Student: The target is ribonuclease VapC from a Thermoleophilaceae bacterium.

Target sequence: MKLAYLDASAVVKLFKSEPESGALEAALGGSVLWTSSEIVAVEAWCAARRVDRPDRLMRVEEVLSKIELLAFGPEIRDRAAEPFARPLRALDAIHAATALTLRDDLDAFFAYDLNLSSAVAAEGLSVASPGAG

Starting minibinder: MRRPSAETAGLLLASYARRGTGTPEAREILADYIERSDEEELYRMYRAAREYFPDASLEAIARVLGPEAAARLRERYERER

Backbone model:
């Protein structure tokens, strides 16, 4: 099995064409369960609306329908509030904490932010940033 | 897909119960886990789901597990708390 977790930066690349999007789609290929936090839906819609392009708005729902959105609850909230190896923005802490609930099964944490990637790697999760660099 | 841990299966169950929806892939994984698990594995999944989301609808969990399994696992969980 290949279980993937996508942070907001990864999700955005699936509906907004960026230099890394092709590599990301290729890495996510196969029979991978794609996961993220349910909070990523807010991040995705907010990101899409900043440009206000109709084609991008129509893609957001399609992309989100392919991702298993994991519920945000008290255990994840409490872990997100605990320290990480790097200071994290609140939503990034939620992504890290959500992915930690999957640690026994997670094959890759997909992210493009260096602070989040460093914090997640320090927790022992495998980080992927296809097409970066 | 290799068999998920009880923790991952519990998170999928709880997310379904809270959100009322899920991807076809997650539904298939969860259904397969429930079909192939023994009583102890089902209980570990149930406990994980209840611990991640204490507020999860017990009715929604029961719709996924079936009424007999849900009642049995709920009784054990409440007895052992």
């Amino acid at each position: 099995m290949k279980l993937a977790y996508l942070d907001a930066s990864a999700v955005v690349k699936l509906f907004k064409s960026e230099p890394e999007s092709g590599a990301l789609e290729a890495a996510l290929g196969g029979s991978v369960l794609w996961t993220s936090s349910e909070i990523v839906a807010v991040e995705a819609w907010c990101a899409a609306r900043r440009v206000d392009r109709p084609d991008r708005l129509m893609r957001v729902e399609e992309v989100l329908s392919k991702i298993e959105l994991l519920a945000f609850g008290p255990e994840i909230r409490d872990r997100a509030a605990e320290p990480f190896a790097r200071p994290l923005r609140a939503l990034d802490a939620i992504h890290a904490a959500t992915a930690l609930t999957l640690r026994d099964d997670l094959d890759a944490f997909f992210a493009y932010d260096l602070n989040l990637s460093s914090a997640v790697a320090a927790e022992g999760l495998s980080v992927a940033s296809p097409g970066a660099g | 897909m290799r068999r998920p841990s009880a923790e991952t299966a519990g998170l999928l169950l709880a997310s379904y119960a809270r959100r009322g929806t899920g991807t076809p892939e997650a539904r298939e994984i969860l259904a397969d886990y429930i079909e192939r698990s023994d009583e102890e594995e089902l209980y570990r999944m149930y406990r994980a789901a209840r611990e991640y989301f204490p507020d999860a609808s017990l009715e929604a969990i029961a719709r996924v597990l079936g009424p007999e399994a849900a009642a049995r696992l709920r009784e054990r969980y409440e007895r052992e708390r």

Tutor: All structures and binding outcomes here are computer predictions, not measurements.

Student: How does binding shift, if at all, with T8N in the binder?

Tutor: Predicted binding shifts sharply downward. Thr8, in the binder's first helix, hydrogen-bonds to the target's Asp105. Asparagine can also donate hydrogen bonds, but this candidate has no reliable docked arrangement, so the cause is uncertain. Threonine's shape may matter. The starting design remains the template.

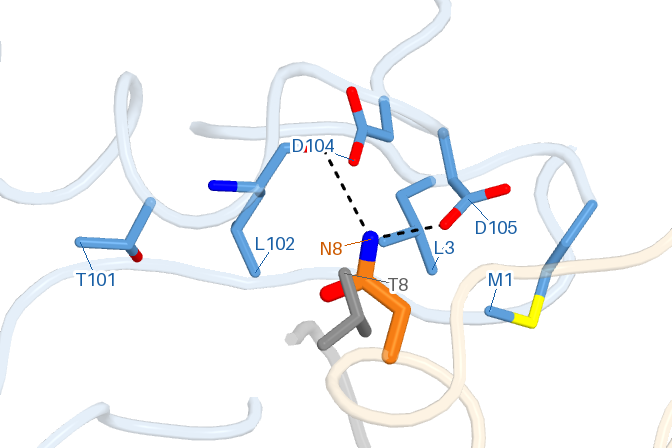
T8N near target Leu102, Asp104 and Asp105, with the old side chain gray, the new one orange and target residues blue. Only one of the repeated predictions is pictured each time, with dashes for its possible hydrogen bonds; a bond that most other predictions lack is treated as absent in the text.

Student: Say what S15T does to the interaction.

Tutor: It is predicted to tighten it. Ser15, in the same helix, hydrogen-bonds to the backbone of target Ala71. Threonine keeps that bond and also rests against target Leu70, plausibly through its extra methyl group. This candidate becomes the template.

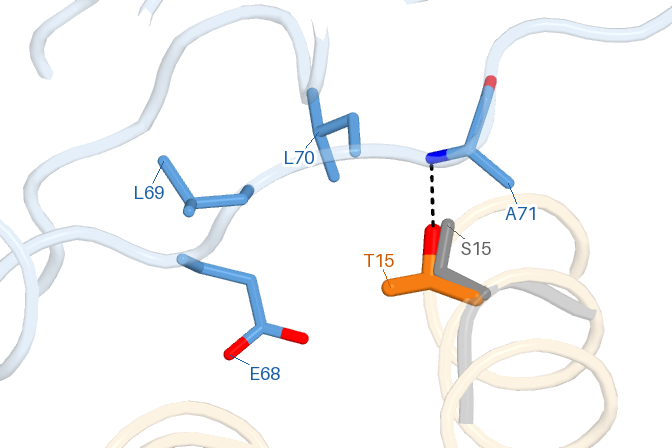
S15T beside target Leu70 and Ala71.

Student: Does E25Y+F53Y bind less well than the template?

Tutor: Yes, the model has it binding less well. Where Glu25 grazes target Val32 and Leu33, Tyr25 lies against both and Ser31. In a binder loop, Tyr53 retains phenylalanine's contact with target Gly73 and adds a hydrogen bond to Ala71's backbone. However, the binder's Thr15 loses its own bond to Ala71, and its first helix trades some packing contacts for others. The new contacts may displace better ones, though neither mutation can be singled out. The template stays.

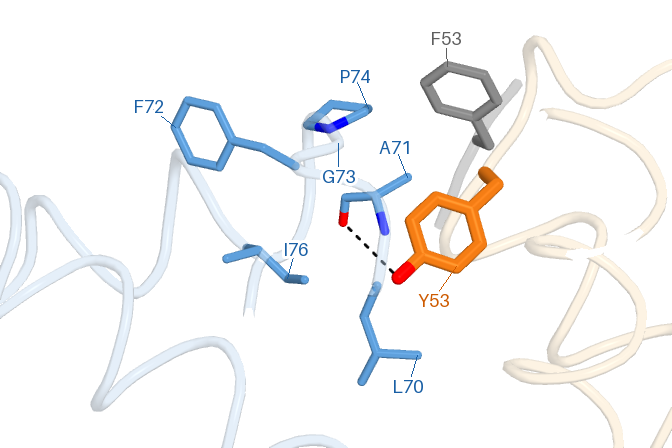
F53Y near target Ala71, Phe72 and Gly73.

Student: Describe the change in predicted affinity from T23V+A26L.

Tutor: Predicted affinity falls steeply. The binder's loop residue Thr23 hydrogen-bonds to target Glu68 through both backbone and side chain. Valine, lacking a hydroxyl, keeps only the backbone bond and touches target Lys66 instead of Ile67. Leu26, in the second helix, meets Glu68 as alanine does, but its bulk may crowd the site, and binder Thr15 loses touch with target Leu70. Either mutation could be responsible, and both are dropped.

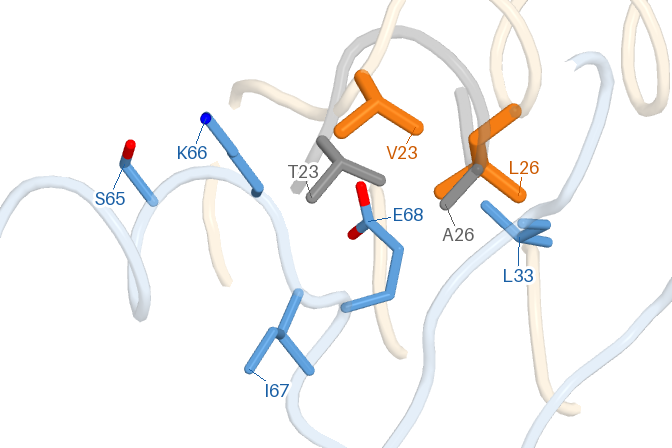
T23V+A26L beside target Lys66, Ile67 and Glu68.

Student: Is L12A likely to hurt the interaction?

Tutor: Yes, it is predicted to hurt badly. The binder's Leu12 only brushes target Leu33, Glu68 and Leu70, yet with alanine the position has no stable contact and the binder docks differently. Such light contacts hardly explain the loss; perhaps a large side chain helps seat the first helix. The template is unchanged.

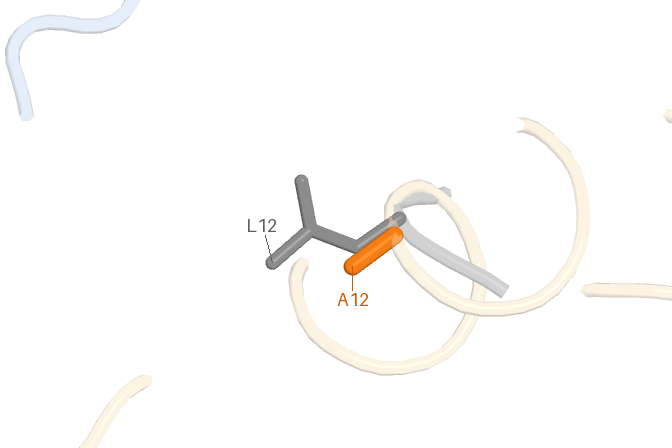
L12A, with the old binder laid onto the new pose and no target residue close enough to draw.

Student: How does binding shift with L11M+E51R?

Tutor: It shifts upward in the prediction. Leu11 touches target Leu70, while the longer, flexible methionine also reaches Thr101 and Leu102, a largely nonpolar patch. In the binder's third helix, Glu51 barely meets the like-charged target Glu75, whereas arginine lies against it and forms a salt bridge. Both changes make chemical sense, but their shares cannot be separated here. Both enter the template.

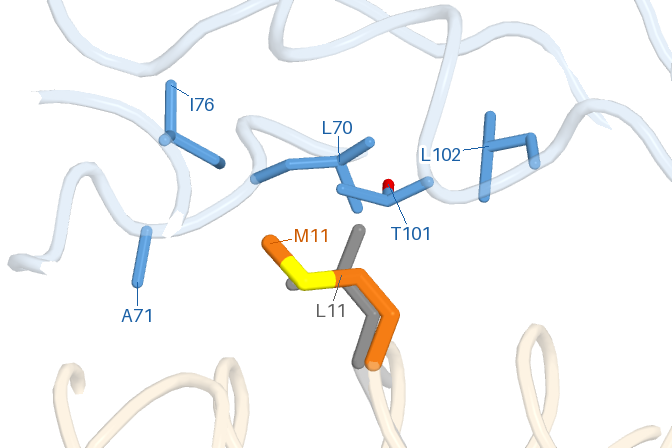
L11M among target Leu70, Ile76, Thr101 and Leu102.

Student: What does T23L do to the interaction?

Tutor: Nothing notable; the predicted interaction holds. Leucine loses the side-chain hydrogen bond to target Glu68, keeps the backbone one and adds packing with Leu33 and Lys66. Binder Arg2 and Arg19 lose salt bridges, so gains and losses may cancel. Evidently the hydroxyl can be replaced, and its absence alone is unlikely to explain T23V+A26L. The template keeps Thr23.

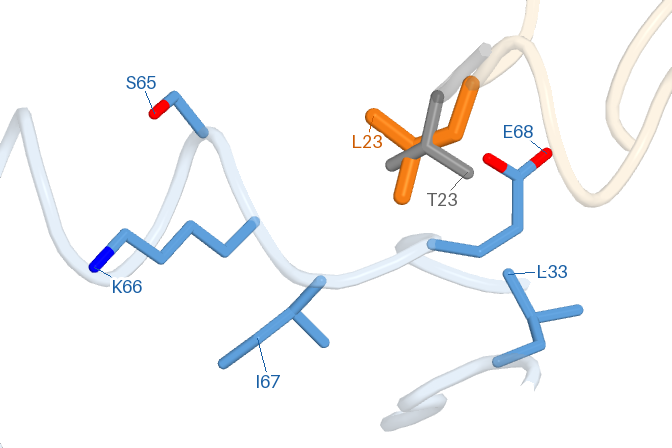
T23L near target Leu33, Lys66, Ile67 and Glu68.

Student: Does R18A+F53M bind less well than the template?

Tutor: No, it is predicted to bind better. Arg18, in the first helix, leans on target Ala71, which alanine scarcely reaches. Meanwhile, methionine at binder position 53 settles against Ala71, whereas phenylalanine touches Gly73. Removing arginine might make room for methionine, but the contacts do not clearly explain the gain or assign it to either mutation. This candidate is the new template.

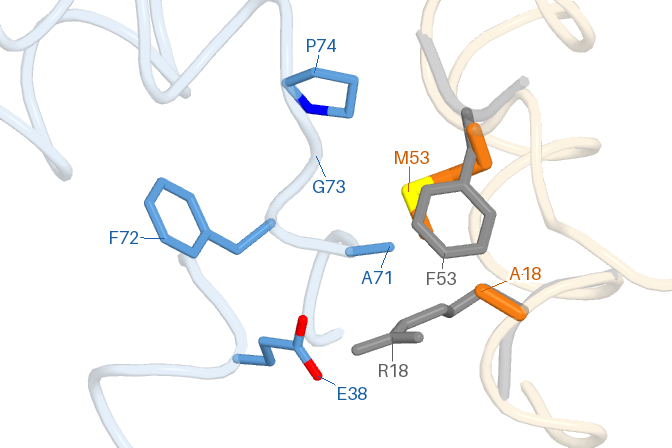
R18A+F53M around target Glu38, Ala71 and Gly73.

Student: How does predicted affinity change with R51Q?

Tutor: It holds steady. Neutral glutamine gives up the salt bridge and hardly touches target Glu75, so that bridge seems dispensable. The earlier gain may owe more to Met11 or to removing the binder's negative Glu51. Arg51 stays.

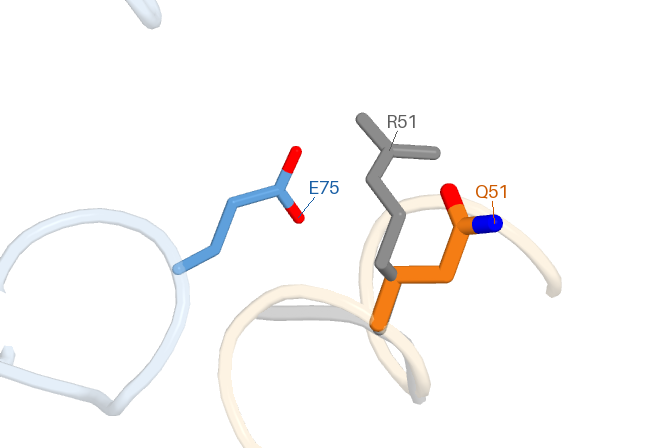
R51Q beside target Glu75.

Student: Is R19L+E25A likely to hurt the interaction?

Tutor: No, the predicted interaction stays about the same. Arg19, in the first helix, forms a salt bridge with target Glu38 and a hydrogen bond to Leu69's backbone. Leucine makes neither but rests against Glu38 and Ala71, which may compensate. Ala25, like glutamate, only skims target Val32 and Leu33. Neither mutation is kept.

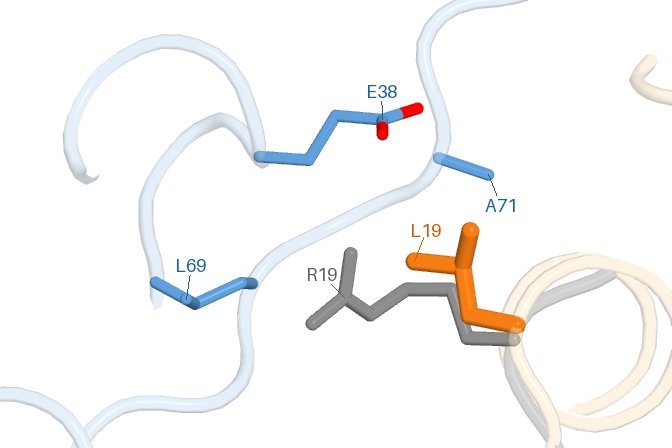
R19L near target Glu38, Leu69 and Ala71.

Student: How does binding shift, if at all, with R3L+R19Y?

Tutor: Predicted binding doesn't shift appreciably. Binder position 3, in the opening loop, barely reaches target Asp105 as either arginine or leucine. Tyr19 replaces the salt bridge to target Glu38 with a hydrogen bond and packs against Glu38 and Ala71 instead of Leu69. Positive charge again looks optional here, and the template stands.

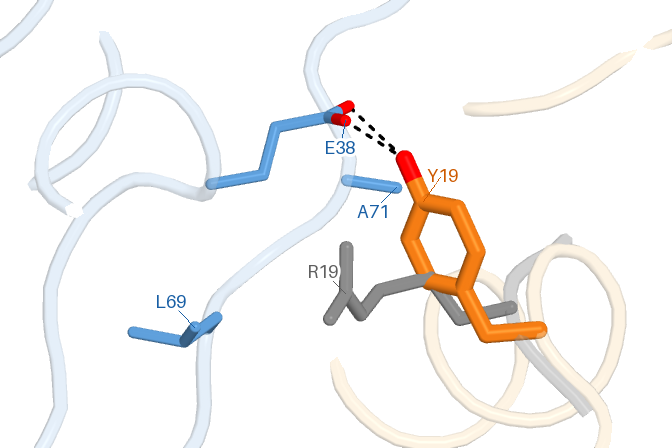
R19Y near target Glu38, Leu69 and Ala71.

Student: Say what L12F does to the interaction.

Tutor: In the model, the interaction holds. Leucine now touches target Leu33, and the larger ring extends to Glu68 and Leu70 too, while binder Ile29 loses contact with Leu33. Together with L12A, this suggests the position needs hydrophobic bulk but gains little beyond leucine, which stays.

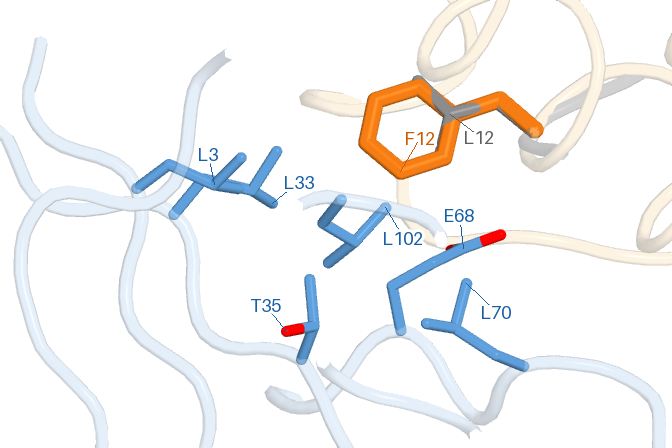
L12F against target Leu33, Glu68 and Leu70.

Student: Does T15S bind less well than the template?

Tutor: No, it is predicted to bind about as well, although it reverses an earlier gain. Serine now both touches target Leu70 and hydrogen-bonds to Ala71's backbone, while binder Thr8 and Arg19 lose some contact. Threonine's advantage apparently depends on the surrounding residues, which have since changed. The template retains Thr15.

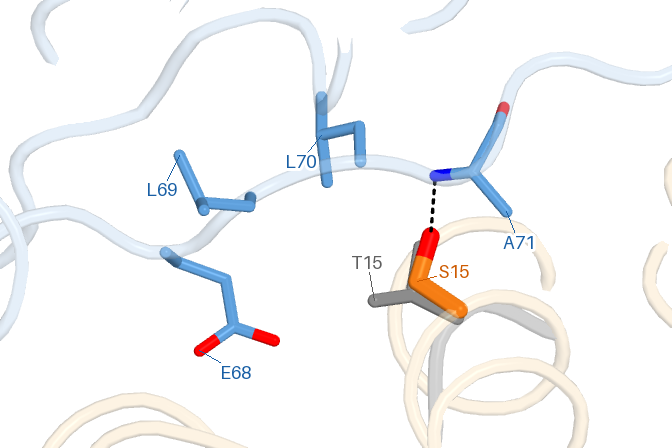
T15S beside target Leu70 and Ala71.

Student: Describe the change in predicted affinity from S5N.

Tutor: Predicted affinity holds steady. Ser5, in the opening loop, touches target Asp104 and hydrogen-bonds to Asp105 through side chain and backbone. Asparagine keeps the backbone bond and turns its side-chain bond to Asp104. Trading one acidic partner for its neighbor seems an even exchange, and Ser5 remains.

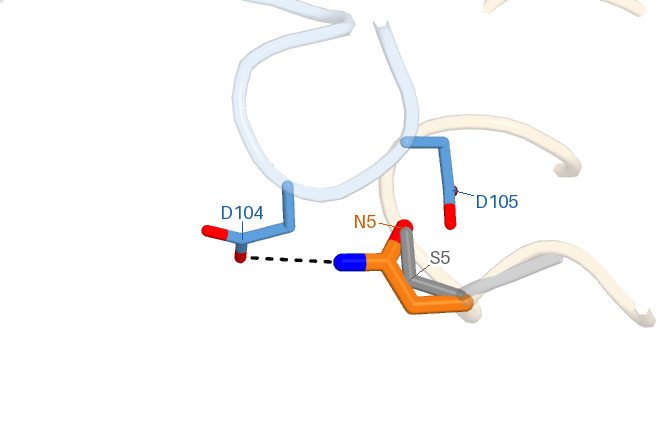
S5N beside target Asp104 and Asp105.

Student: Is R51H likely to hurt the interaction?

Tutor: No, it is expected to stay much the same. Histidine still lies against target Glu75, with a hydrogen bond in place of the salt bridge. As with glutamine, a full positive charge appears unnecessary. The template is unchanged.

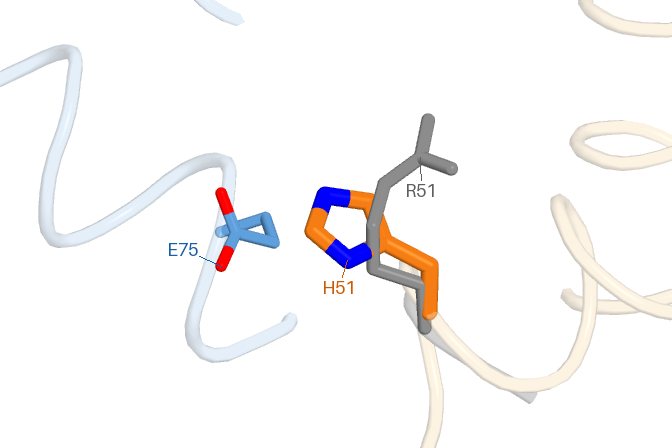
R51H beside target Glu75.

Student: How does binding shift with R19Q+R51T?

Tutor: It doesn't shift notably in the prediction. Gln19 hydrogen-bonds to target Glu38 and to Leu69's backbone, much like arginine without the charge. Thr51 simply touches target Glu75. Even losing both salt bridges together seems tolerable, but neither mutation is carried forward.

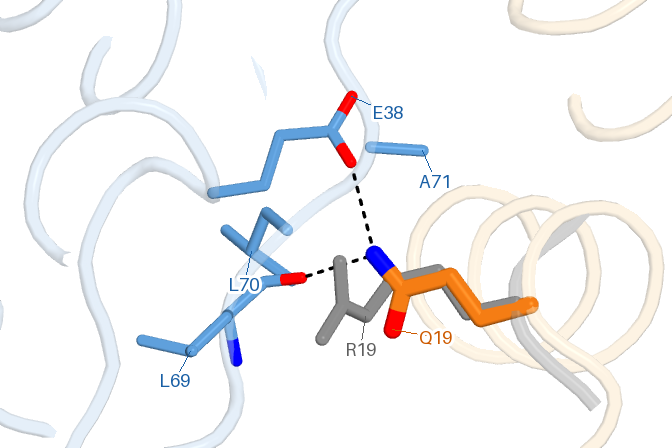
R19Q near target Glu38 and Leu69.

Student: Which design comes out best overall?

Tutor: The template carrying L11M+S15T+R18A+E51R+F53M. It is predicted to bind far better than the start, with a confidently modelled interface.

Final sequence: MRRPSAETAGMLLATYAARGTGTPEAREILADYIERSDEEELYRMYRAARRYMPDASLEAIARVLGPEAAARLRERYERER

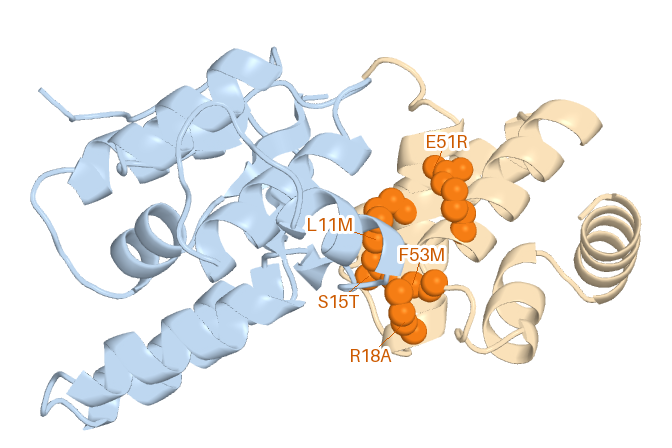
The final complex, with the target pale blue, the binder pale orange and side chains that differ from the start as orange spheres.

Student: What does this target want from a binder?

Tutor: The predictions favor a first helix that combines nonpolar packing with well-placed hydroxyls. They favor threonine at binder position 8, bonding to target Asp105; methionine at 11, reaching target Leu70, Ala71, Ile76, Thr101 and Leu102; leucine or phenylalanine at 12, against target Leu33; and threonine or, in the final setting, serine at 15, bonding to target Ala71's backbone.

Around that helix, binder position 5 suits a small polar residue facing the target's aspartates, and 23 accepts threonine or leucine, its backbone bonding to target Glu68. Alanine at 18 with methionine at 53 is favored as a pair. Binder positions 19 and 51 face target glutamates but accept several neutral side chains in place of arginine. Met11 arrives together with the removal of Glu51, so its own share is uncertain.

The predictions argue against asparagine at binder position 8, alanine at 12, and the pairs T23V+A26L and E25Y+F53Y. Extra contacts alone do not ensure better predicted binding, especially when the first helix loses its own in exchange.